User: The target is a DUF1508 domain-containing protein from Bradyrhizobium.

Target sequence: MTSSPNDHFVVTYQQGERPDRWSWEIRRRSKPLGIKMTGDGYQSDSAARFAGKQALADFLAELSKEEKLPRK

Starting minibinder: SSEIELELRALYRVFQRKSENAMELAKKAQSEGEKKEAKEAFANLERNKEQFVKLVEESGIESEEIKAHAQEMKDGIEKLKALIKKKQ

In silico complex, binder last:
Amino acid sequence: MTSSPNDHFVVTYQQGERPDRWSWEIRRRSKPLGIKMTGDGYQSDSAARFAGKQALADFLAELSKEEKLPRK
Amino acid sequence: SSEIELELRALYRVFQRKSENAMELAKKAQSEGEKKEAKEAFANLERNKEQFVKLVEESGIESEEIKAHAQEMKDGIEKLKALIKKKQ
Repeated sequence: MTSSPNDHFVVTYQQGERPDRWSWEIRRRSKPLGIKMTGDGYQSDSAARFAGKQALADFLAELSKEEKLPRK
Repeated sequence: SSEIELELRALYRVFQRKSENAMELAKKAQSEGEKKEAKEAFANLERNKEQFVKLVEESGIESEEIKAHAQEMKDGIEKLKALIKKKQ
């Protein structure tokens, strides 16, 4: 039984009312209180989204590797 | 449990790679812009470490492996901080 790749997703949001301050956050669908990864300080929604998607891809790749390894 | 431990181990591996990249950035930084990038990478890694520790506390995990990861994250942050300070 493996984690679904759709269980984690990226959202982006502005920091307050500053149009040039964007953040990304990785959230989990199946458990709202799951892990939370964030990034801050991006100048646009597109920049935050790109960075967040890269972070999500990295996390999912490492999660897949960890799922395949025996416990230490 | 074991799903949360898997996620924490994955987060640690992501942190390790980001930390290695930040160390290289700090070593090569010469311009004020490059030094600013290194400081921003450091700040992001510090936040990641704080969130890792908070997640471990909220999950109630007592794994010695996870505790060692948290210590390695703290040690890596201190090493990066010292490197950035030397390059100023």

All structures and binding outcomes here are computed predictions, not laboratory measurements.

What's the likely effect of arginine in place of the binder's Lys39?

Reply: Likely no real change. Neither positive side chain makes lasting contact with the target from this spot in the second helix. The binder's Arg9 and Glu65 pick up contacts with the target's Arg71, without apparent benefit. The starting design remains the template.

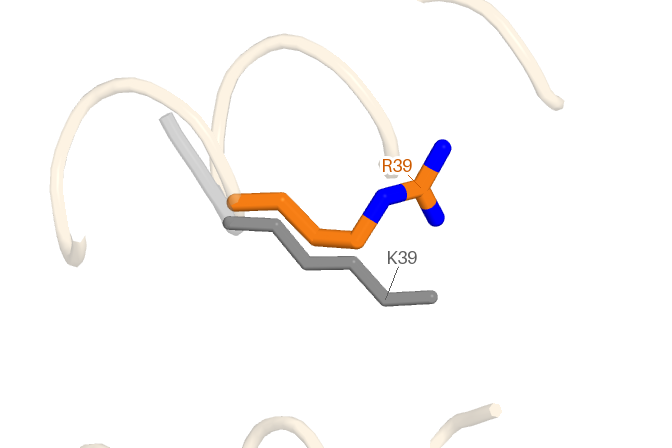
Arginine in place of Lys39, with the old side chain gray and the new one orange; target residues, blue in these close-ups, are too distant to appear. Here and below, any dashes link polar atoms that lie close in one sampled model; a bond that most other predictions lack is treated as absent in the text.

User: Could alanine in place of Arg13 cost the binder some of its grip?

Reply: No, the predicted grip stays as before. In the first helix, Arg13 lies against the target's Glu62 and forms a salt bridge with its Glu66. Alanine keeps only the Glu62 contact, so the bridge seems dispensable. The template keeps arginine.

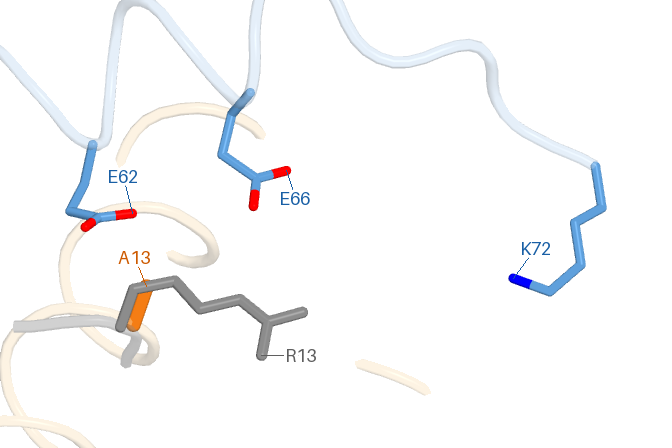
Alanine in place of Arg13, with the target's Glu62, Glu66 and Lys72.

User: Assess whether histidine in place of the binder's Glu3 damages binding.

Reply: It doesn't; predicted binding is stable. Early in the first helix, Glu3 pairs with the target's positive Arg28 and Lys31. Histidine gives up those salt bridges but hydrogen-bonds to Arg28 and touches the target's Thr2 and Ser3, which may compensate. The template is unchanged.

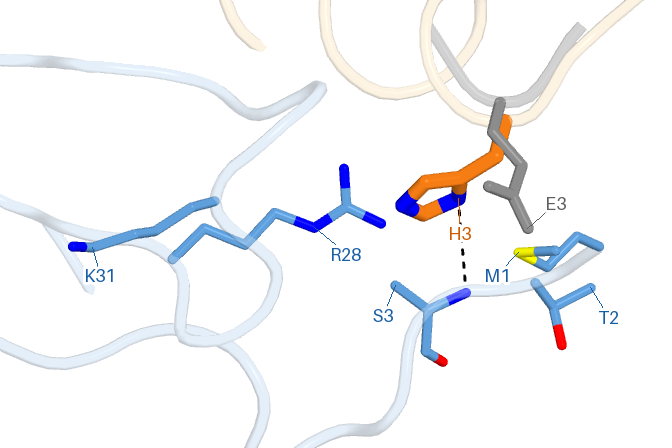
Histidine in place of Glu3, with the target's Met1, Thr2, Ser3, Arg28 and Lys31.

User: Explain briefly how alanine in place of the binder's Glu5 changes binding.

Reply: It leaves modelled binding as is. Neither residue engages the target from this first-helix position. Elsewhere, the binder's Arg9 meets the target's Arg71, and its Arg47 loses a salt bridge to the target's Asp40. Glu5 stays.

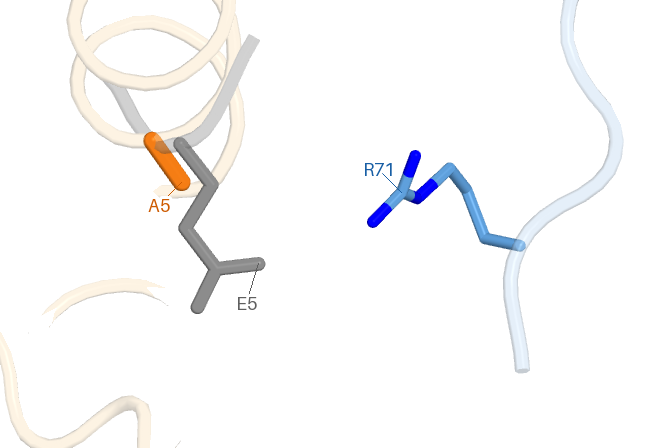
Alanine in place of Glu5, with the target's Arg71.

User: Does the mutant with glutamate in place of Ala10 gain or lose affinity compared with the template?

Reply: It loses a great deal of predicted affinity. Ala10, in the binder's first helix, nestles against Phe59, Glu62 and Leu63 of a target helix. With glutamate, no reliable binding arrangement emerges, so its contacts are unknown. Plausibly, a larger, negative side chain fits badly between two hydrophobic residues and another acid. Ala10 stays.

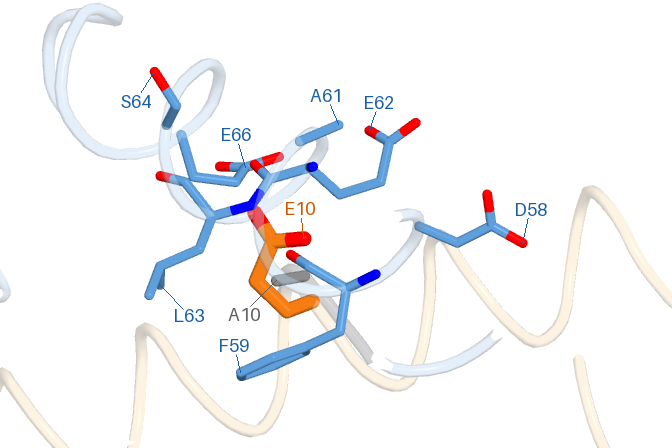
Glutamate in place of Ala10, overlaid on the template's pose, with target residues including Phe59, Glu62 and Leu63.

User: What's the likely effect of isoleucine in place of the binder's Leu83?

Reply: Likely little difference in binding. This exchanges similar hydrophobic residues in the third helix, and neither engages the target. The binder's Glu7 loses touch with the target's Ile35 at no evident cost. The template keeps leucine.

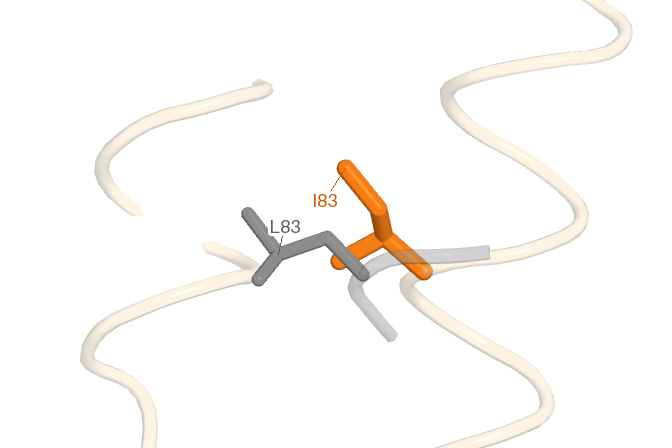
Isoleucine in place of Leu83, with no target residue near enough to show.

User: Could alanine in place of Leu11 weaken the binder's hold?

Reply: No, the predicted hold tightens greatly. From the first helix, Leu11 contacts the target's Ile35, Met37 and Phe59, while alanine reaches only Ile35. However, the binder's Ile4 now meets the target's Leu33, and its Glu7 hydrogen-bonds to the backbone of Ile35. Some contacts disappear, including the hydrogen bond from the binder's Gln51 to the target's Thr38.

Leucine may have been too bulky to let the helix settle against the target's loop, despite its hydrophobic neighbors. This mutant becomes the template.

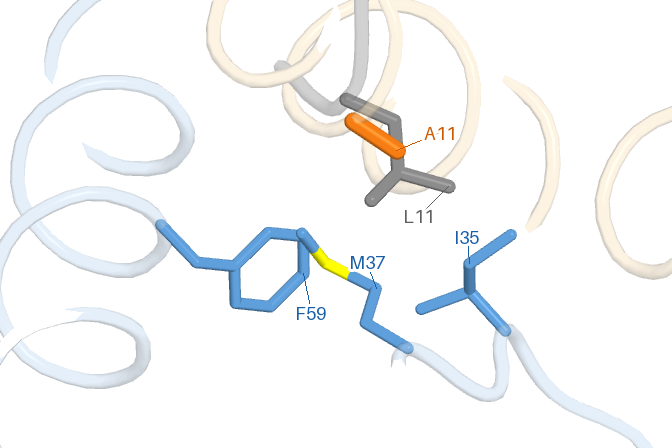
Alanine in place of Leu11, with the target's Ile35, Met37 and Phe59.

User: Assess whether glutamine in place of the binder's Glu7 harms binding.

Reply: It doesn't; predicted binding improves. Glu7, in the first helix, forms a salt bridge with the target's Arg28 and hydrogen bonds with its His8 and Ile35 backbone. Glutamine drops the bridge and the His8 bond, but keeps the backbone bond and rests against His8, Ile35 and Phe59. A neutral amide probably tolerates this partly hydrophobic setting better than a charge does. Gln7 joins the template.

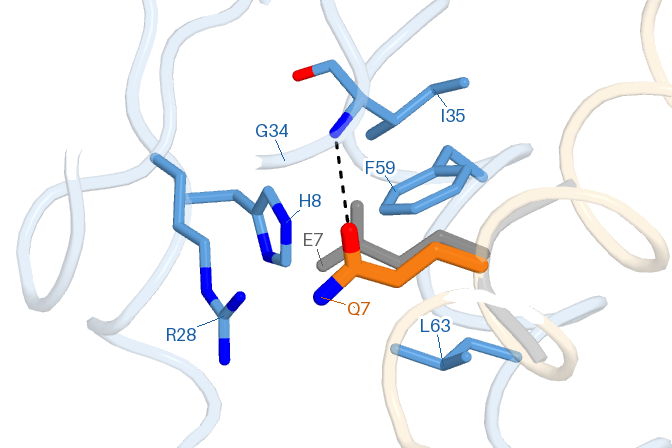
Glutamine in place of Glu7, with target residues including His8, Arg28, Ile35 and Phe59.

User: How does binding change with lysine in place of Leu6, glutamate in place of Gln7 and lysine in place of Arg17, all in the binder's first helix?

Reply: Together they erode predicted binding. Lys6 touches the target's Glu66, as leucine does. Glu7 recovers its salt bridge with the target's Arg28, while Lys17 loses the one arginine makes with the target's Glu62. Restoring Glu7 undoes the previous gain and probably contributes, but the lysines' share is unclear. None is kept.

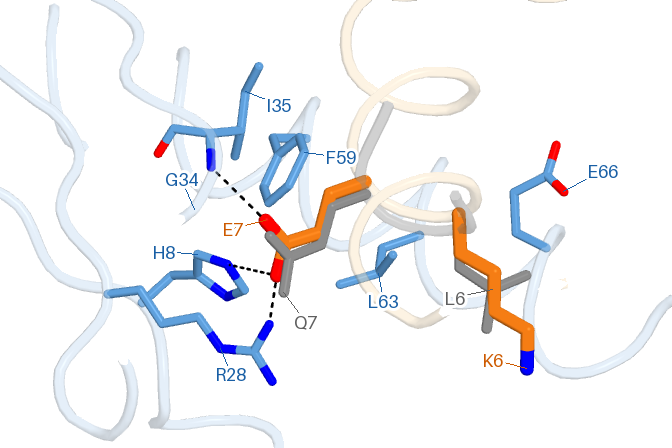
Glutamate in place of Gln7 and lysine in place of Leu6, with target residues including Arg28, Ile35, Phe59 and Glu66.

User: Does the binder gain or lose affinity with methionine in place of Ser1, methionine in place of Ala10 and serine in place of Arg47?

Reply: It loses predicted affinity heavily, and sits differently on the target. The binder's first residue only grazes the target either way. Met10 contacts the target's Met37, Ala55 and Phe59, abandoning Glu62 and Leu63. In the second helix, Ser47 loses arginine's salt bridge with the target's Asp40. Crowding at position 10 could explain the shift and would fit the glutamate result, but no substitution is isolated here. The template stands.

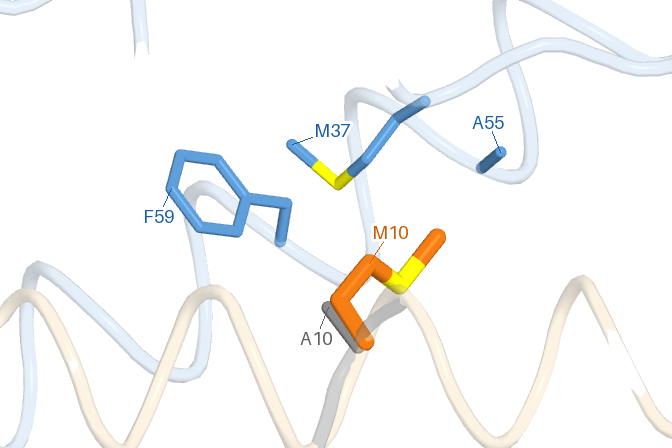
Methionine in place of Ala10, with the old binder overlaid on the new pose and the target's Met37, Ala55 and Phe59.

User: What's the likely effect of threonine in place of the binder's Arg17?

Reply: Likely no meaningful change. The shorter, neutral threonine loses all contact with the target's Glu62, salt bridge included. That pairing probably adds little, as is common for exposed charges. Arg17 remains in the template.

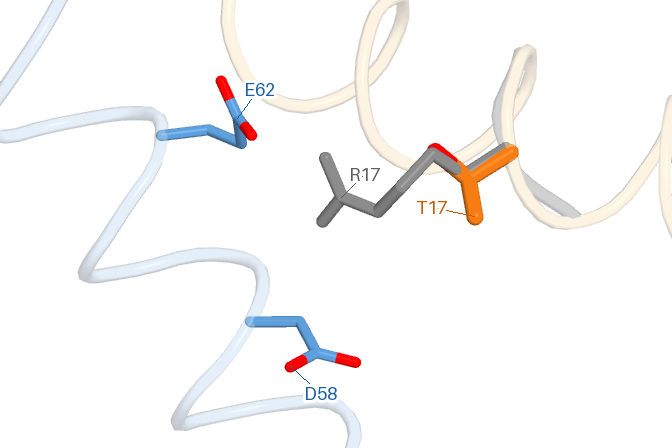
Threonine in place of Arg17, with the target's Asp58 and Glu62.

User: Could proline in place of Ala10 cost the binder some grip?

Reply: Yes, the predicted grip loosens sharply. Proline still touches the target's Phe59, Glu62 and Leu63, and adds Glu66. But the binder's Gln7 loses contact with the target's His8 and Phe59, and its Ala11 with the target's Ile35. Proline is bulkier than alanine and cannot donate a backbone hydrogen bond, so it may distort the helix at this snug spot. The template keeps Ala10.

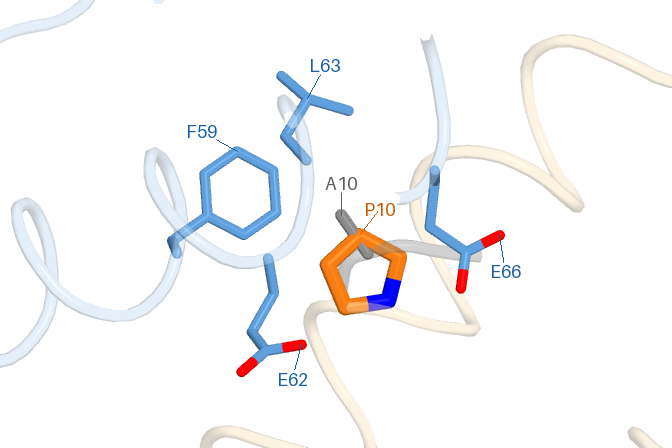
Proline in place of Ala10, with the target's Phe59, Glu62, Leu63 and Glu66.

User: Assess whether threonine in place of the binder's Ser2 damages binding.

Reply: It doesn't; computed binding holds steady. Both are small hydroxyl-bearing residues, and neither engages the target from the loop before the first helix. The template stays as it is.

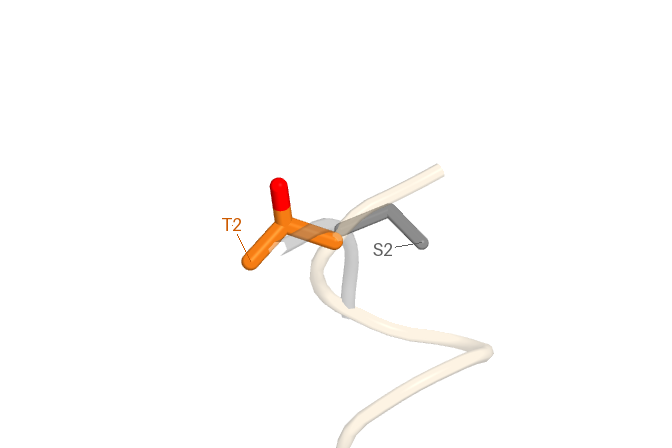
Threonine in place of Ser2, with no target residue within range.

User: Explain how binding changes when the binder has asparagine in place of Gln51, alanine in place of Leu55 and arginine in place of Lys85.

Reply: The combination boosts predicted binding. In the second helix, Asn51 keeps glutamine's contact with the target's Lys36 and adds a hydrogen bond to its backbone. Leu55 spans the target's Leu33, Gly34 and Ile35, whereas alanine touches only Ile35. Position 85, in the third helix, stays out of contact.

The binder's Ile4 and Leu8 now meet the target's Gly34 and Ile35 respectively, and its Gln7 switches its backbone partner from Ile35 to Gly34. Shorter side chains may let this loop settle closer, though no single substitution can take the credit. All three enter the template.

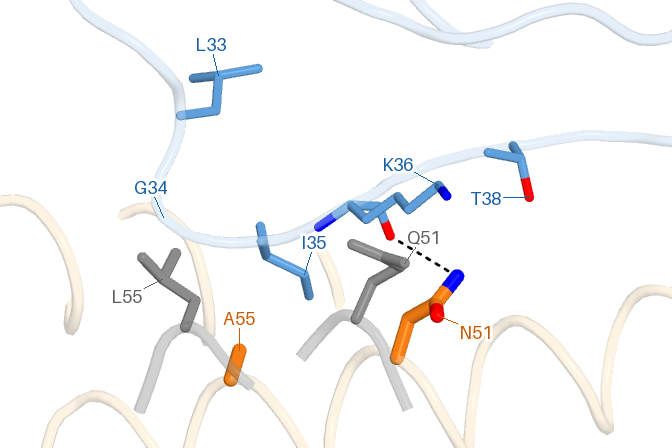
Alanine in place of Leu55 and asparagine in place of Gln51, with the target's Leu33, Gly34, Ile35, Lys36 and Thr38.

User: Does the binder gain or lose affinity with methionine in place of Gln16, isoleucine in place of Glu40 and arginine in place of Ala68?

Reply: Neither; predicted affinity is conserved. Positions 16 and 68, in the first and third helices, make no lasting target contact. In the second helix, either residue at 40 merely brushes the target's Asp40 and Gly41. The binder's Asn48 gains a hydrogen bond to the target's Thr38 backbone, without evident benefit. None is carried forward.

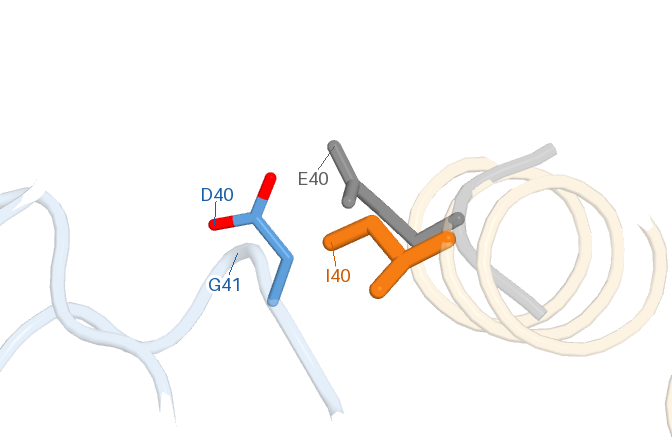
Isoleucine in place of the binder's Glu40, with the target's Asp40 and Gly41.

User: What's the likely effect of tyrosine in place of Arg17, tyrosine in place of Asn51 and serine in place of Ala55 in the binder?

Reply: Likely no real change. Tyr17 replaces the salt bridge to the target's Glu62 with a hydrogen bond. Tyr51 gives up the bond to the target's Lys36 backbone but lies against Lys36 and Thr38. Ser55 trades contact with the target's Ile35 for a hydrogen bond to its Gly34 backbone. These exchanges may offset one another, and the template is retained.

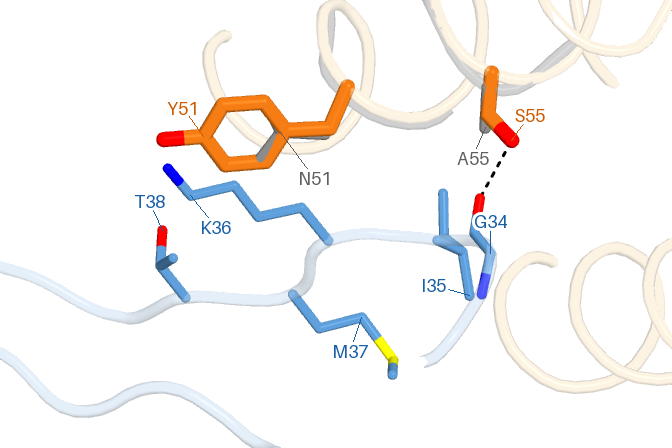
Tyrosine in place of Asn51 and serine in place of Ala55, with the target's Gly34, Ile35, Lys36, Met37 and Thr38.

User: Which design is best overall, and what does this target want from a binder?

Reply: The best carries Gln7, Ala11, Asn51, Ala55 and Arg85. It is predicted to bind far better than the starting design, with a confidently modelled interface.

Final sequence: SSEIELQLRAAYRVFQRKSENAMELAKKAQSEGEKKEAKEAFANLERNKENFVKAVEESGIESEEIKAHAQEMKDGIEKLKALIRKKQ

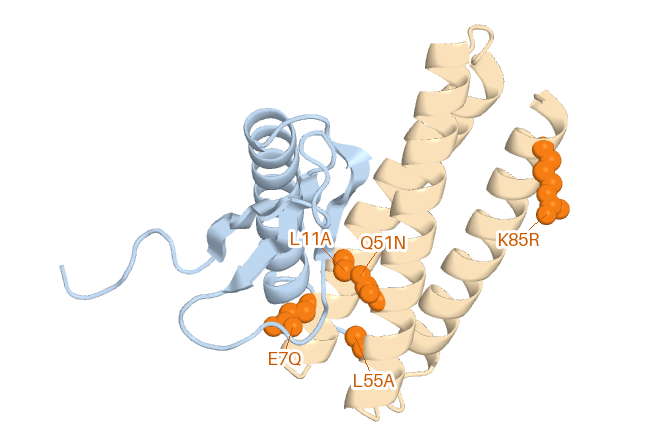
The final complex, with the target pale blue, the binder pale orange and side chains that differ from the start as orange spheres.

The predictions favor a close fit between the binder's first helix and the target's Phe59, Glu62, Leu63 and loop around Ile35. They prefer alanine at binder positions 10 and 11, and neutral glutamine at 7, where it can hydrogen-bond to the loop's backbone. In the second helix, Asn51 and Ala55 suit that loop as part of a combined change, though tyrosine and serine are tolerated in another.

The salt bridges made by binder residues 3, 13 and 17 each appear dispensable, and substitutions away from the interface make little difference. The predictions argue against glutamate, proline and probably methionine at position 10, leucine's bulk at 11, and a negative charge at 7, even when it earns a salt bridge.